# Reading a minibinder's interface with a DUF4397 protein

The target is a DUF4397 domain-containing protein from Peptostreptococcaceae, possibly a single domain of it.

Target sequence: MRKFDNKYSLVRFLHAVPGIMPVDIYLNGSLLFNRVFFTQFSPYIYIPEGAYELTVFYTRTKENPILRQTIRIRNGELATLSMTGNYYDIKALIIPEDKNGISGDNSKMRVVHLSPNLPELNILSYDLTLFSNVRFREVTDYIELPSNFYKINIELSQNNRLLRSNRIAINPSQIYTLYIIGNFPSFQIFQSMDGVSFLTPVIRQN

Starting binder: DEIREEIEELIEQYEMSKRFLKNMFRERIKRGEYDEEEAEELLKAYDDFFDRYLDNYIYYRYYMRRYRR

Predicted complex (target, then binder):
Amino acid sequence: MRKFDNKYSLVRFLHAVPGIMPVDIYLNGSLLFNRVFFTQFSPYIYIPEGAYELTVFYTRTKENPILRQTIRIRNGELATLSMTGNYYDIKALIIPEDKNGISGDNSKMRVVHLSPNLPELNILSYDLTLFSNVRFREVTDYIELPSNFYKINIELSQNNRLLRSNRIAINPSQIYTLYIIGNFPSFQIFQSMDGVSFLTPVIRQN
Amino acid sequence: DEIREEIEELIEQYEMSKRFLKNMFRERIKRGEYDEEEAEELLKAYDDFFDRYLDNYIYYRYYMRRYRR
């Protein structure tokens, strides 16, 4: 089995635009994925590097794209391509992912703020600040943490007002991204494994 | 069951993406912009990746600790 090949890139799609219908996703005029619902991830696809015209339509329509944007897929990139924003200001955000994996039992985690009506956020576990001043469409650096259950609090950076608490599980030797998706007050935290976590075979333990 | 539907949808999206790749490579090869052997290697690598992806997805979705809504 080969290490991730620099000749191709591994990309998935995320629909993070609240309050709109499912979408069909085209690259260079060809259909890539259809009926992608809000908060849904596509599977990862191997795709050659290059510039692509991303065109997104509401499912079963093809006359009025809700997004048209040139994206560049870099050689050997591992990324999530997210449709973000509100229905009147939709943009695609390329979210690069860690390609190196993890040695040892600790895991990595980061946050991506995709809630269009929330200002800067702090992300805490109990009294520990994990990420601070995270802006809309910001992708944080990863932090390293032991496997455990964590209680994650999302607070307004401005006044430390608690907006949401969620429990998450961090499994050993995994790389996670927490996506903050949806409009306040109903936004949610979506935990997803990064693509590198799918490149290493899973071995069951007795 | 909810997990079965997720898996079926993943497979459907994979098949769509594979058709996308085949069509793209066909056009690039026709224009002399890509090597046929290289395209076959990528498509095989993609099949192998998706088998691992699906196995890992099932394992993590079904057997690991997770957060649910």
């Amino acid at each position: 089995m080969r290490k991730f090949d620099n000749k191709y890139s591994l990309v998935r799609f995320l629909h993070a635009v609240p309050g709109i219908m499912p979408v069909d996703i085209y690259l260079n005029g060809s259909l890539l994925f259809n009926r992608v619902f809000f908060t849904q991830f596509s599977p990862y696809i191997y795709i050659p590097e290059g510039a692509y015209e991303l065109t997104v339509f509401y499912t079963r329509t093809k006359e009025n794209p809700i997004l048209r944007q040139t994206i560049r897929i870099r050689n050997g990139e591992l990324a999530t391509l997210s449709m973000t924003g509100n229905y009147y200001d939709i943009k695609a955000l390329i979210i690069p992912e860690d390609k190196n994996g993890i040695s040892g039992d600790n895991s990595k985690m980061r946050v991506v703020h995709l809630s269009p009506n929330l200002p800067e956020l702090n992300i805490l576990s109990y009294d520990l600040t994990l990420f601070s001043n995270v802006r809309f469409r910001e992708v944080t650096d990863y932090i390293e943490l032991p496997s455990n259950f964590y209680k994650i609090n999302i607070e307004l950076s401005q006044n430390n007002r608690l907006l949401r608490s969620n429990r998450i599980a961090i499994n050993p030797s995994q790389i996670y991204t927490l996506y903050i998706i949806g409009n306040f007050p109903s936004f949610q935290i979506f935990q997803s494994m990064d693509g590198v976590s799918f490149l290493t075979p899973v071995i069951r333990q007795n | 069951d909810e997990i079965r539907e997720e898996i079926e949808e993943l497979i459907e999206q994979y098949e769509m993406s594979k058709r996308f790749l085949k069509n793209m490579f066909r056009e690039r090869i026709k224009r002399g912009e890509y090597d046929e052997e290289e395209a076959e290697e990528l498509l095989k690598a993609y099949d192998d990746f998706f088998d691992r992806y699906l196995d890992n997805y099932i394992y993590y979705r079904y057997y690991m600790r997770r957060y649910r809504r």

The binder has 69 residues, forming two helices joined by a loop. Its first helix lies across the target's Leu27 to Asn34 and Pro43 to Pro48. The second runs from the target's Lys7 past Tyr46 and Phe198 toward Arg204. Every structure and binding effect here comes from a prediction model, not from experiment.

Each candidate is made from, and compared with, the best design so far, called the working design. Changes always refer to binder residues.

## Glu9 to Asp, Met24 to Leu, Tyr67 to Leu

Q: What do Glu9 to Asp, Met24 to Leu and Tyr67 to Leu do together?

A: They are predicted to be tolerated. Asp9 hydrogen-bonds to the target's Gln40, and Leu24 keeps methionine's contact with target Pro48. Leu67 gives up tyrosine's hold on target Asn166 to Ile168. Gains and losses may cancel, and the starting design stays.

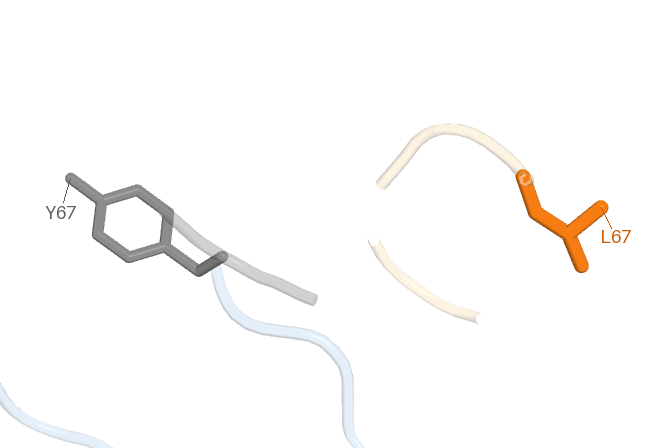
Tyr67 to Leu, with the old binder overlaid on the new pose, the old side chain gray and the new orange; target residues, blue in close-ups, are too distant to draw. In every panel, a dashed line is a polar contact in that particular model; the text goes by what most predictions agree on, which may be fewer bonds.

## Glu12 to Arg

Q: How does reversing a charge in the first helix, Glu12 to Arg, fare?

A: It brings a predicted gain. Glutamate has no lasting target contact, whereas the longer arginine hydrogen-bonds to the side chain and backbone of the target's Asn34. These bonds plausibly outweigh repulsion from target Arg35 nearby. This becomes the working design.

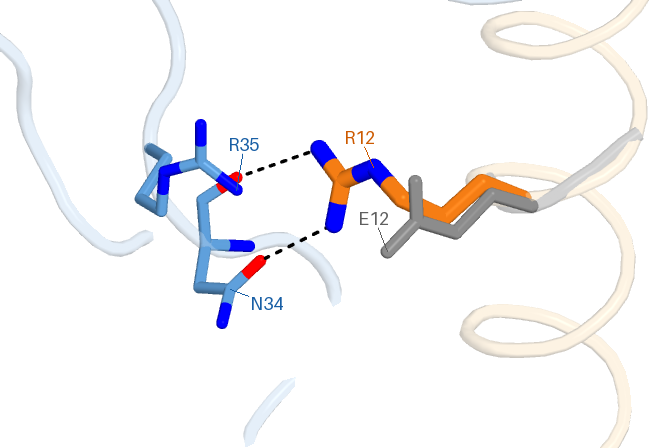
Glu12 to Arg, with target Asn34 and Arg35.

## Met16 to Ile, Tyr46 to Asn, Tyr57 to Gln

Q: What follows from Met16 to Ile, Tyr46 to Asn and Tyr57 to Gln?

A: The candidate is a better predicted binder. Ile16 keeps the target's Leu31 and Asn34 but loses Phe33. In the second helix, Asn46 lets go of target Ile45 but stays against target Tyr46, adding a hydrogen bond to its backbone. Gln57, like tyrosine, only grazes target Phe198. An amide suits an exposed strand backbone, though no change can be credited alone. All three enter the working design.

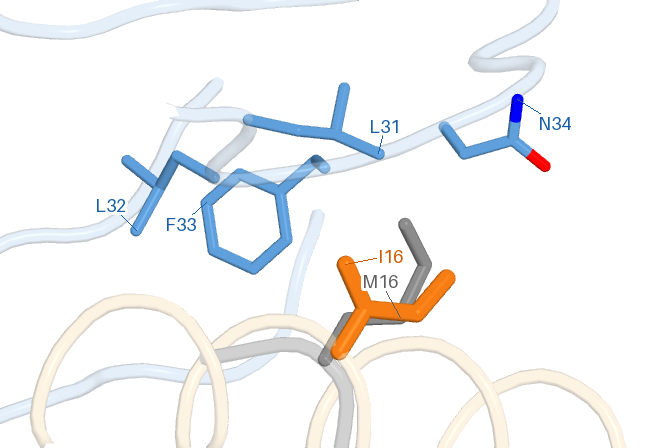
Met16 to Ile, with target Leu31, Leu32, Phe33 and Asn34.

## Glu27 to Lys

Q: Does Glu27 to Lys, in the first helix, matter?

A: Predicted binding is about level. Glutamate makes no persistent contact and lysine merely brushes the target's Ser30, so neither charge seems to have a partner. Glu27 stays.

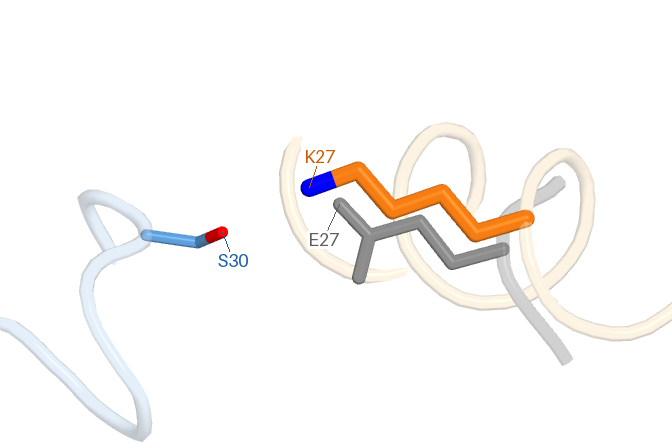
Glu27 to Lys, with target Ser30.

## Phe49 to His

Q: What happens with Phe49 to His, midway along the second helix?

A: The change is predicted to be tolerated. Phenylalanine nestles among the target's Leu10, Tyr44, Tyr46, Phe198 and Leu199. Histidine loses Tyr44 and Leu199 but keeps the rest, suggesting that a smaller, more polar ring can serve this hydrophobic patch. Phe49 is retained.

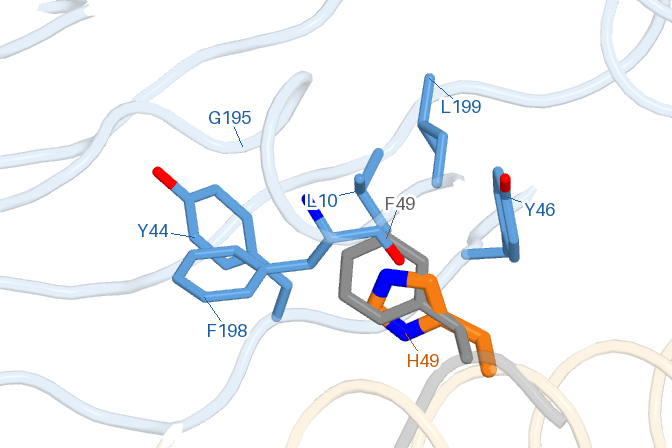
Phe49 to His, with target Leu10, Tyr44, Tyr46, Phe198 and Leu199.

## Ile16 to Ala

Q: What does trimming Ile16 to Ala do?

A: It is neutral in the prediction. Alanine loses the target's Leu31 and hardly reaches Asn34. The binder's Arg12 also loses its hydrogen bonds, while its Glu9 forms a salt bridge with target Arg35, perhaps in compensation. Bulk at position 16 looks optional, but Ile16 stays.

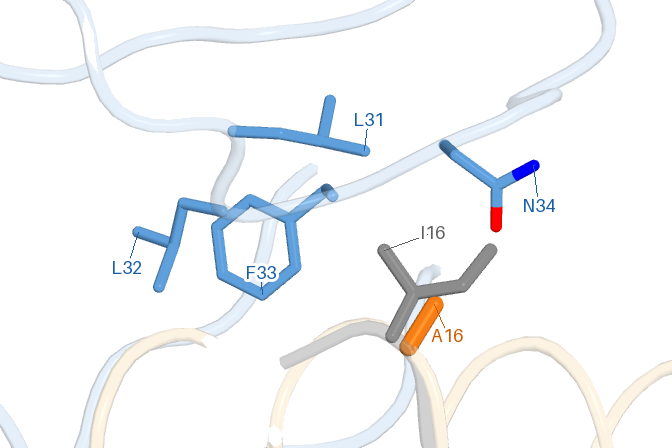
Ile16 to Ala, with target Leu31, Leu32, Phe33 and Asn34.

## Tyr34 to Arg

Q: How does Tyr34 to Arg, in the binder's loop, turn out?

A: There is no clear predicted gain or loss. Tyrosine rests against the target's Tyr8 and hydrogen-bonds to it. Arginine does neither and brings positive charge near target Lys7, so the contacts do not explain the tie. The change is dropped.

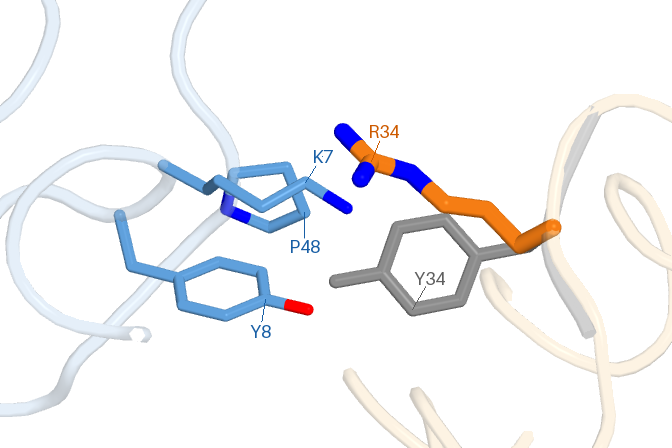
Tyr34 to Arg, with target Lys7, Tyr8 and Pro48.

## Tyr53 to Phe, Asn56 to Lys, Tyr59 to Ala

Q: What comes of Tyr53 to Phe, Asn56 to Lys and Tyr59 to Ala in the second helix?

A: The candidate comes out even in the prediction. Phe53 preserves contact with the target's Pro43, Tyr44 and Phe198, suggesting that the hydroxyl is dispensable. Lys56 keeps target Phe198 but loses Val202, and Ala59 abandons target Arg204 and Gln205. None is adopted.

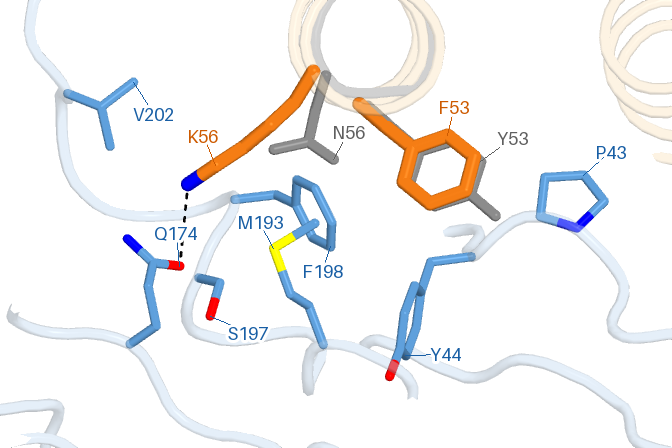
Tyr53 to Phe and Asn56 to Lys, with target Pro43, Tyr44, Phe198 and Val202.

## Glu38 to Phe

Q: What is the effect of Glu38 to Phe, early in the second helix?

A: Predicted binding holds steady. A salt bridge to the target's Lys7 gives way to ring contacts with Lys7 and Tyr8, apparently an even trade. Glu38 remains.

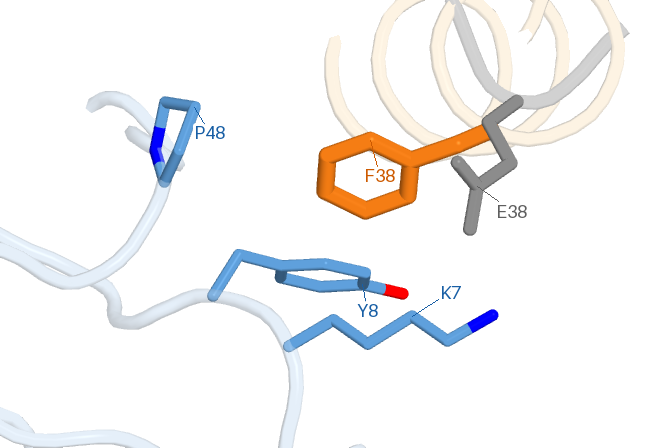
Glu38 to Phe, with target Lys7, Tyr8 and Pro48.

## Arg69 to Phe

Q: Does Arg69 to Phe, at the binder's C-terminus, make a difference?

A: The prediction shows little difference. Phenylalanine settles against the target's Asn166 and Arg167, where arginine has no stable contact. The salt bridge from binder Asp55 to target Arg204 disappears, possibly offsetting this. Arg69 is kept.

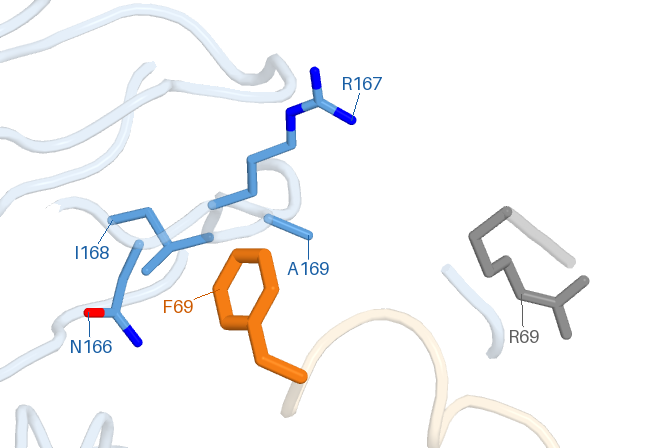
Arg69 to Phe, with the old binder overlaid on the new pose and target Asn166 to Ala169.

## Phe20 to Trp, Leu21 to Asn, Tyr59 to Ser

Q: How do Phe20 to Trp, Leu21 to Asn and Tyr59 to Ser fare?

A: They cause a large predicted loss. Trp20 loses the target's Leu31 but reaches Ile47 and Tyr52 and hydrogen-bonds to the Ser30 backbone. Asn21 keeps target Ile45 but loses Ile47, and Ser59 leaves the interface. Since alanine at 59 is tolerated in an earlier combination, suspicion falls on the larger ring or on the polar amide against a hydrophobic strand. The changes are discarded.

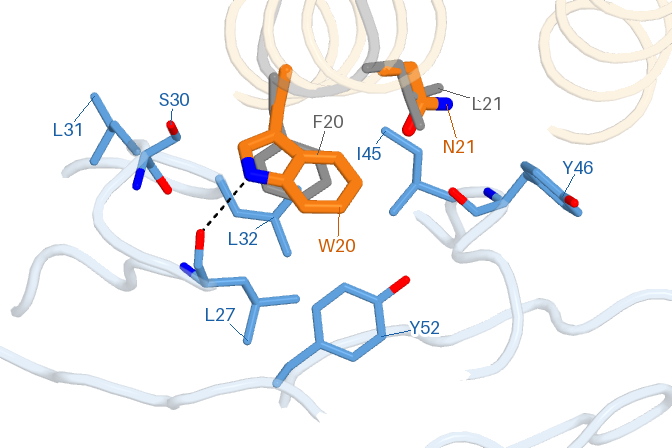
Phe20 to Trp and Leu21 to Asn, with target Leu27, Ser30, Leu31, Leu32, Ile45 and Tyr52.

## Tyr34 to Phe

Q: What does removing a hydroxyl, Tyr34 to Phe, do?

A: It is predicted to be tolerated. The ring still meets the target's Tyr8, without the hydrogen bond. As with arginine here, that bond seems to contribute little. Tyr34 stays.

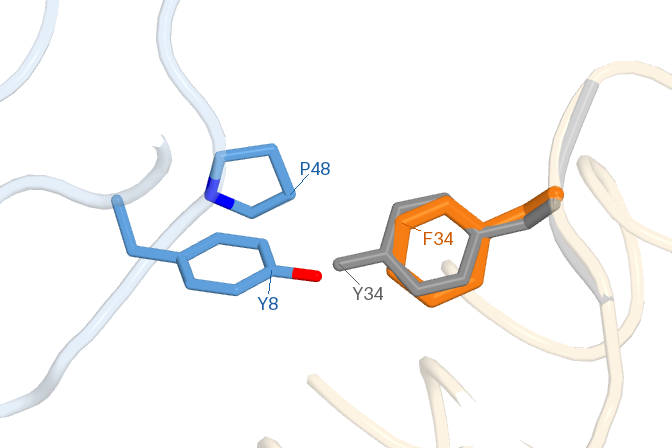
Tyr34 to Phe, with target Tyr8 and Pro48.

## Phe20 to Tyr, Leu21 to Lys, Tyr67 to Met

Q: What results from Phe20 to Tyr, Leu21 to Lys and Tyr67 to Met?

A: The candidate is a far poorer predicted binder. It cannot be placed reliably, so its contacts are unknown. In the working design, Tyr67 has no firm contact, while Phe20 and Leu21 cover the target's Leu27, Leu31, Leu32, Ile45 and Ile47. Adding a hydroxyl and a charge to that greasy surface is a plausible cause, though neither is tested alone. Nothing carries forward.

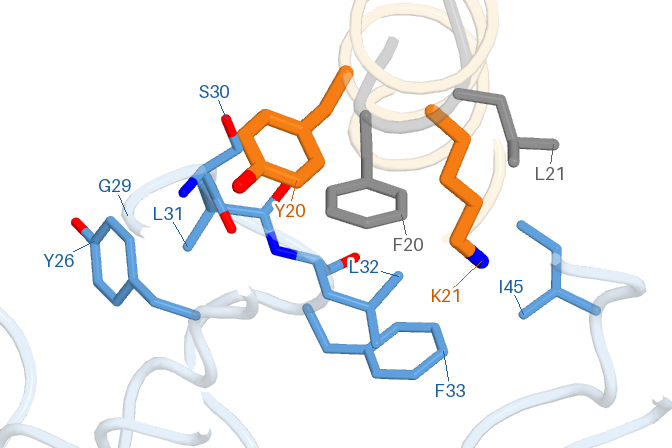
Phe20 to Tyr and Leu21 to Lys, overlaid on the earlier design's pose, with target Ser30, Leu31, Leu32, Phe33 and Ile45.

## Glu38 to Asp

Q: What about shortening an acid, Glu38 to Asp?

A: Predicted binding is essentially unchanged. Aspartate keeps the salt bridge to the target's Lys7, and its backbone hydrogen-bonds to target Tyr8. With phenylalanine also accepted, this position appears permissive. Glu38 is retained.

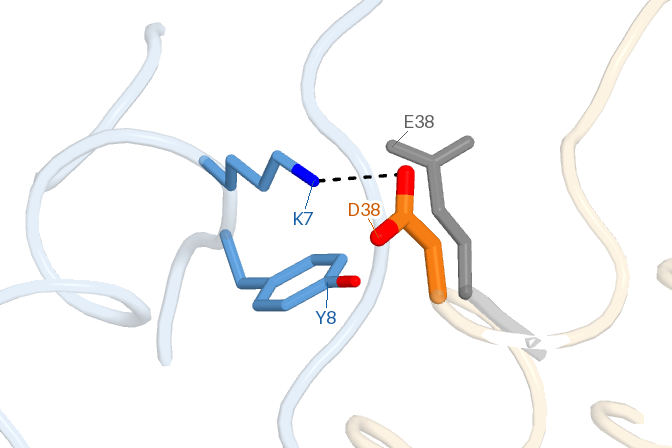
Glu38 to Asp, with target Lys7 and Tyr8.

## Ala45 to Leu, Tyr59 to Ala, Arg69 to Gln

Q: How do Ala45 to Leu, Tyr59 to Ala and Arg69 to Gln combine?

A: They come out level in the prediction. Leu45 leans on the target's Tyr46, which alanine only skims. Ala59 again forfeits target Arg204 and Gln205, and position 69 remains free. The added contact may balance the lost ones, and the working design stands.

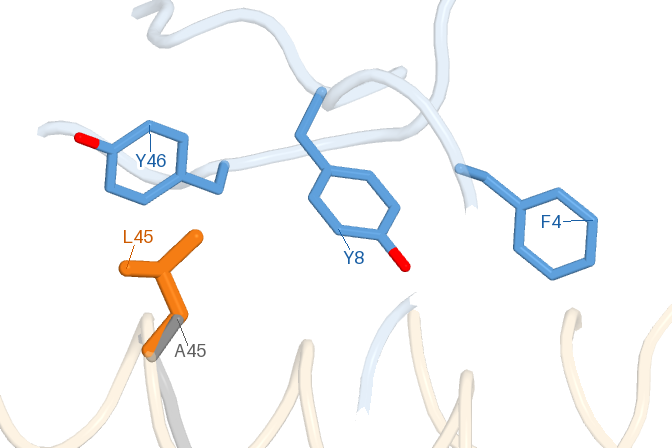
Ala45 to Leu, with target Phe4, Tyr8 and Tyr46.

## Leu42 to Lys, Phe49 to Glu, Tyr59 to Trp

Q: What do Leu42 to Lys, Phe49 to Glu and Tyr59 to Trp do?

A: They are predicted to impair binding severely. Lys42 loses the target's Tyr46 and Pro48, touching Asn6 and Tyr8. Glu49 retains only faint contact with target Phe198 and Leu199. Trp59 leaves target Arg204 and Gln205 and just brushes Asn171. Charges replacing hydrophobic contacts probably do the harm, since histidine, with its ring, is accepted at 49, but the effects cannot be separated. The set is dropped.

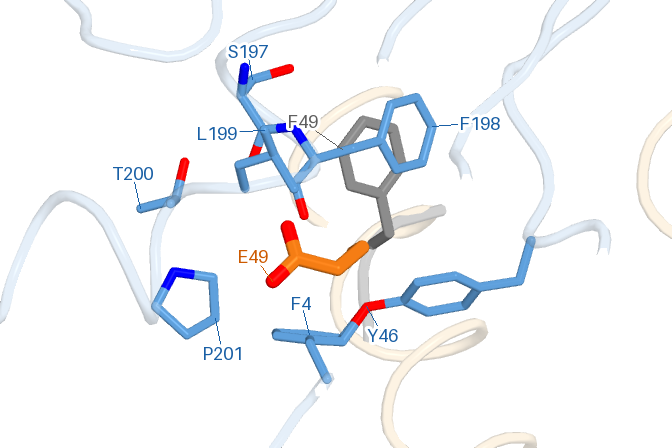
Phe49 to Glu, with target Tyr46, Phe198 and Leu199.

## Gln13 to Val, Asn46 to Ile, Arg69 to Phe

Q: Where do Gln13 to Val, Asn46 to Ile and Arg69 to Phe lead?

A: The candidate comes out far behind in the prediction, with no dependable placement. In the working design, Gln13 lies against the target's Phe33 and Pro43 and bonds to the Asn34 backbone, while Asn46 bonds to the target's Tyr46 backbone. Valine and isoleucine side chains cannot make such bonds, and their branching suits helices less well. Phe69 is tolerated alone, so one or both of these changes are likelier causes. None is kept.

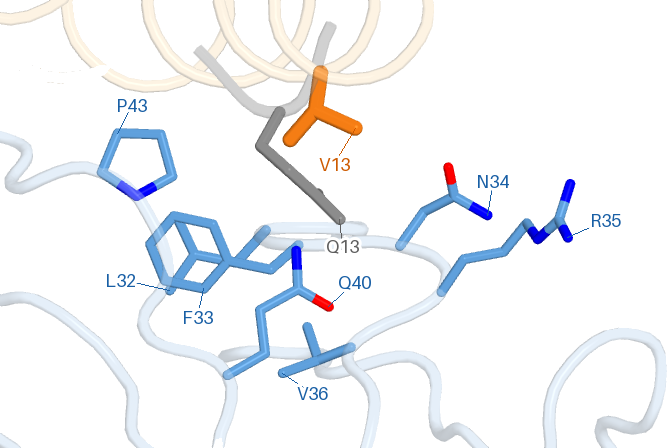
Gln13 to Val, with target Phe33, Asn34, Arg35, Gln40 and Pro43.

## The resulting design

The best design carries Glu12 to Arg, Met16 to Ile, Tyr46 to Asn and Tyr57 to Gln. It is a far better predicted binder than the start, and its interface is modelled with confidence.

Final sequence: DEIREEIEELIRQYEISKRFLKNMFRERIKRGEYDEEEAEELLKANDDFFDRYLDNQIYYRYYMRRYRR

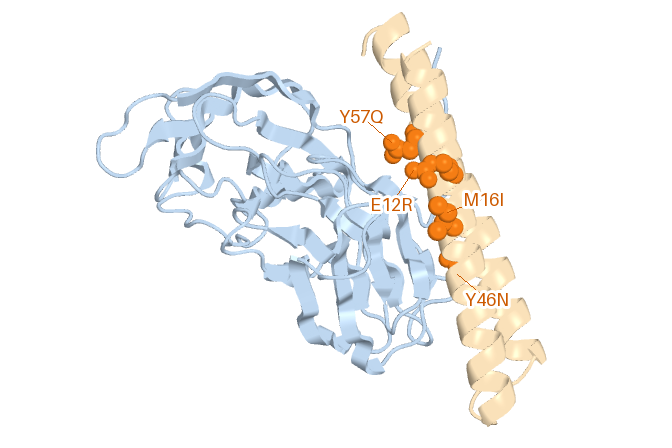
The final complex, with the target pale blue, the binder pale orange and side chains that differ from the start as orange spheres.

## What this target wants

The predictions favor hydrophobic side chains along both binder helices: Phe20 and Leu21 over the target's Leu27, Leu31, Leu32, Ile45 and Ile47, Leu42 against target Tyr46 and Pro48, and rings at 49 and 53 beside target Phe198. Histidine can serve at 49 and phenylalanine at 53.

They also favor hydrogen-bond donors facing the target's strands: Arg12 and Gln13 at target Asn34, and Asn46 at the backbone of target Tyr46. Only Arg12 has its predicted benefit shown in isolation. Binder positions 16, 27, 34, 38 and 69 accept the single substitutions tried.

The predictions argue against enlarging Phe20 while making Leu21 polar, putting charges at 42 and 49, and placing branched hydrophobic residues at 13 and 46. Each warning comes from combined changes, so it applies to the group more firmly than to any one position.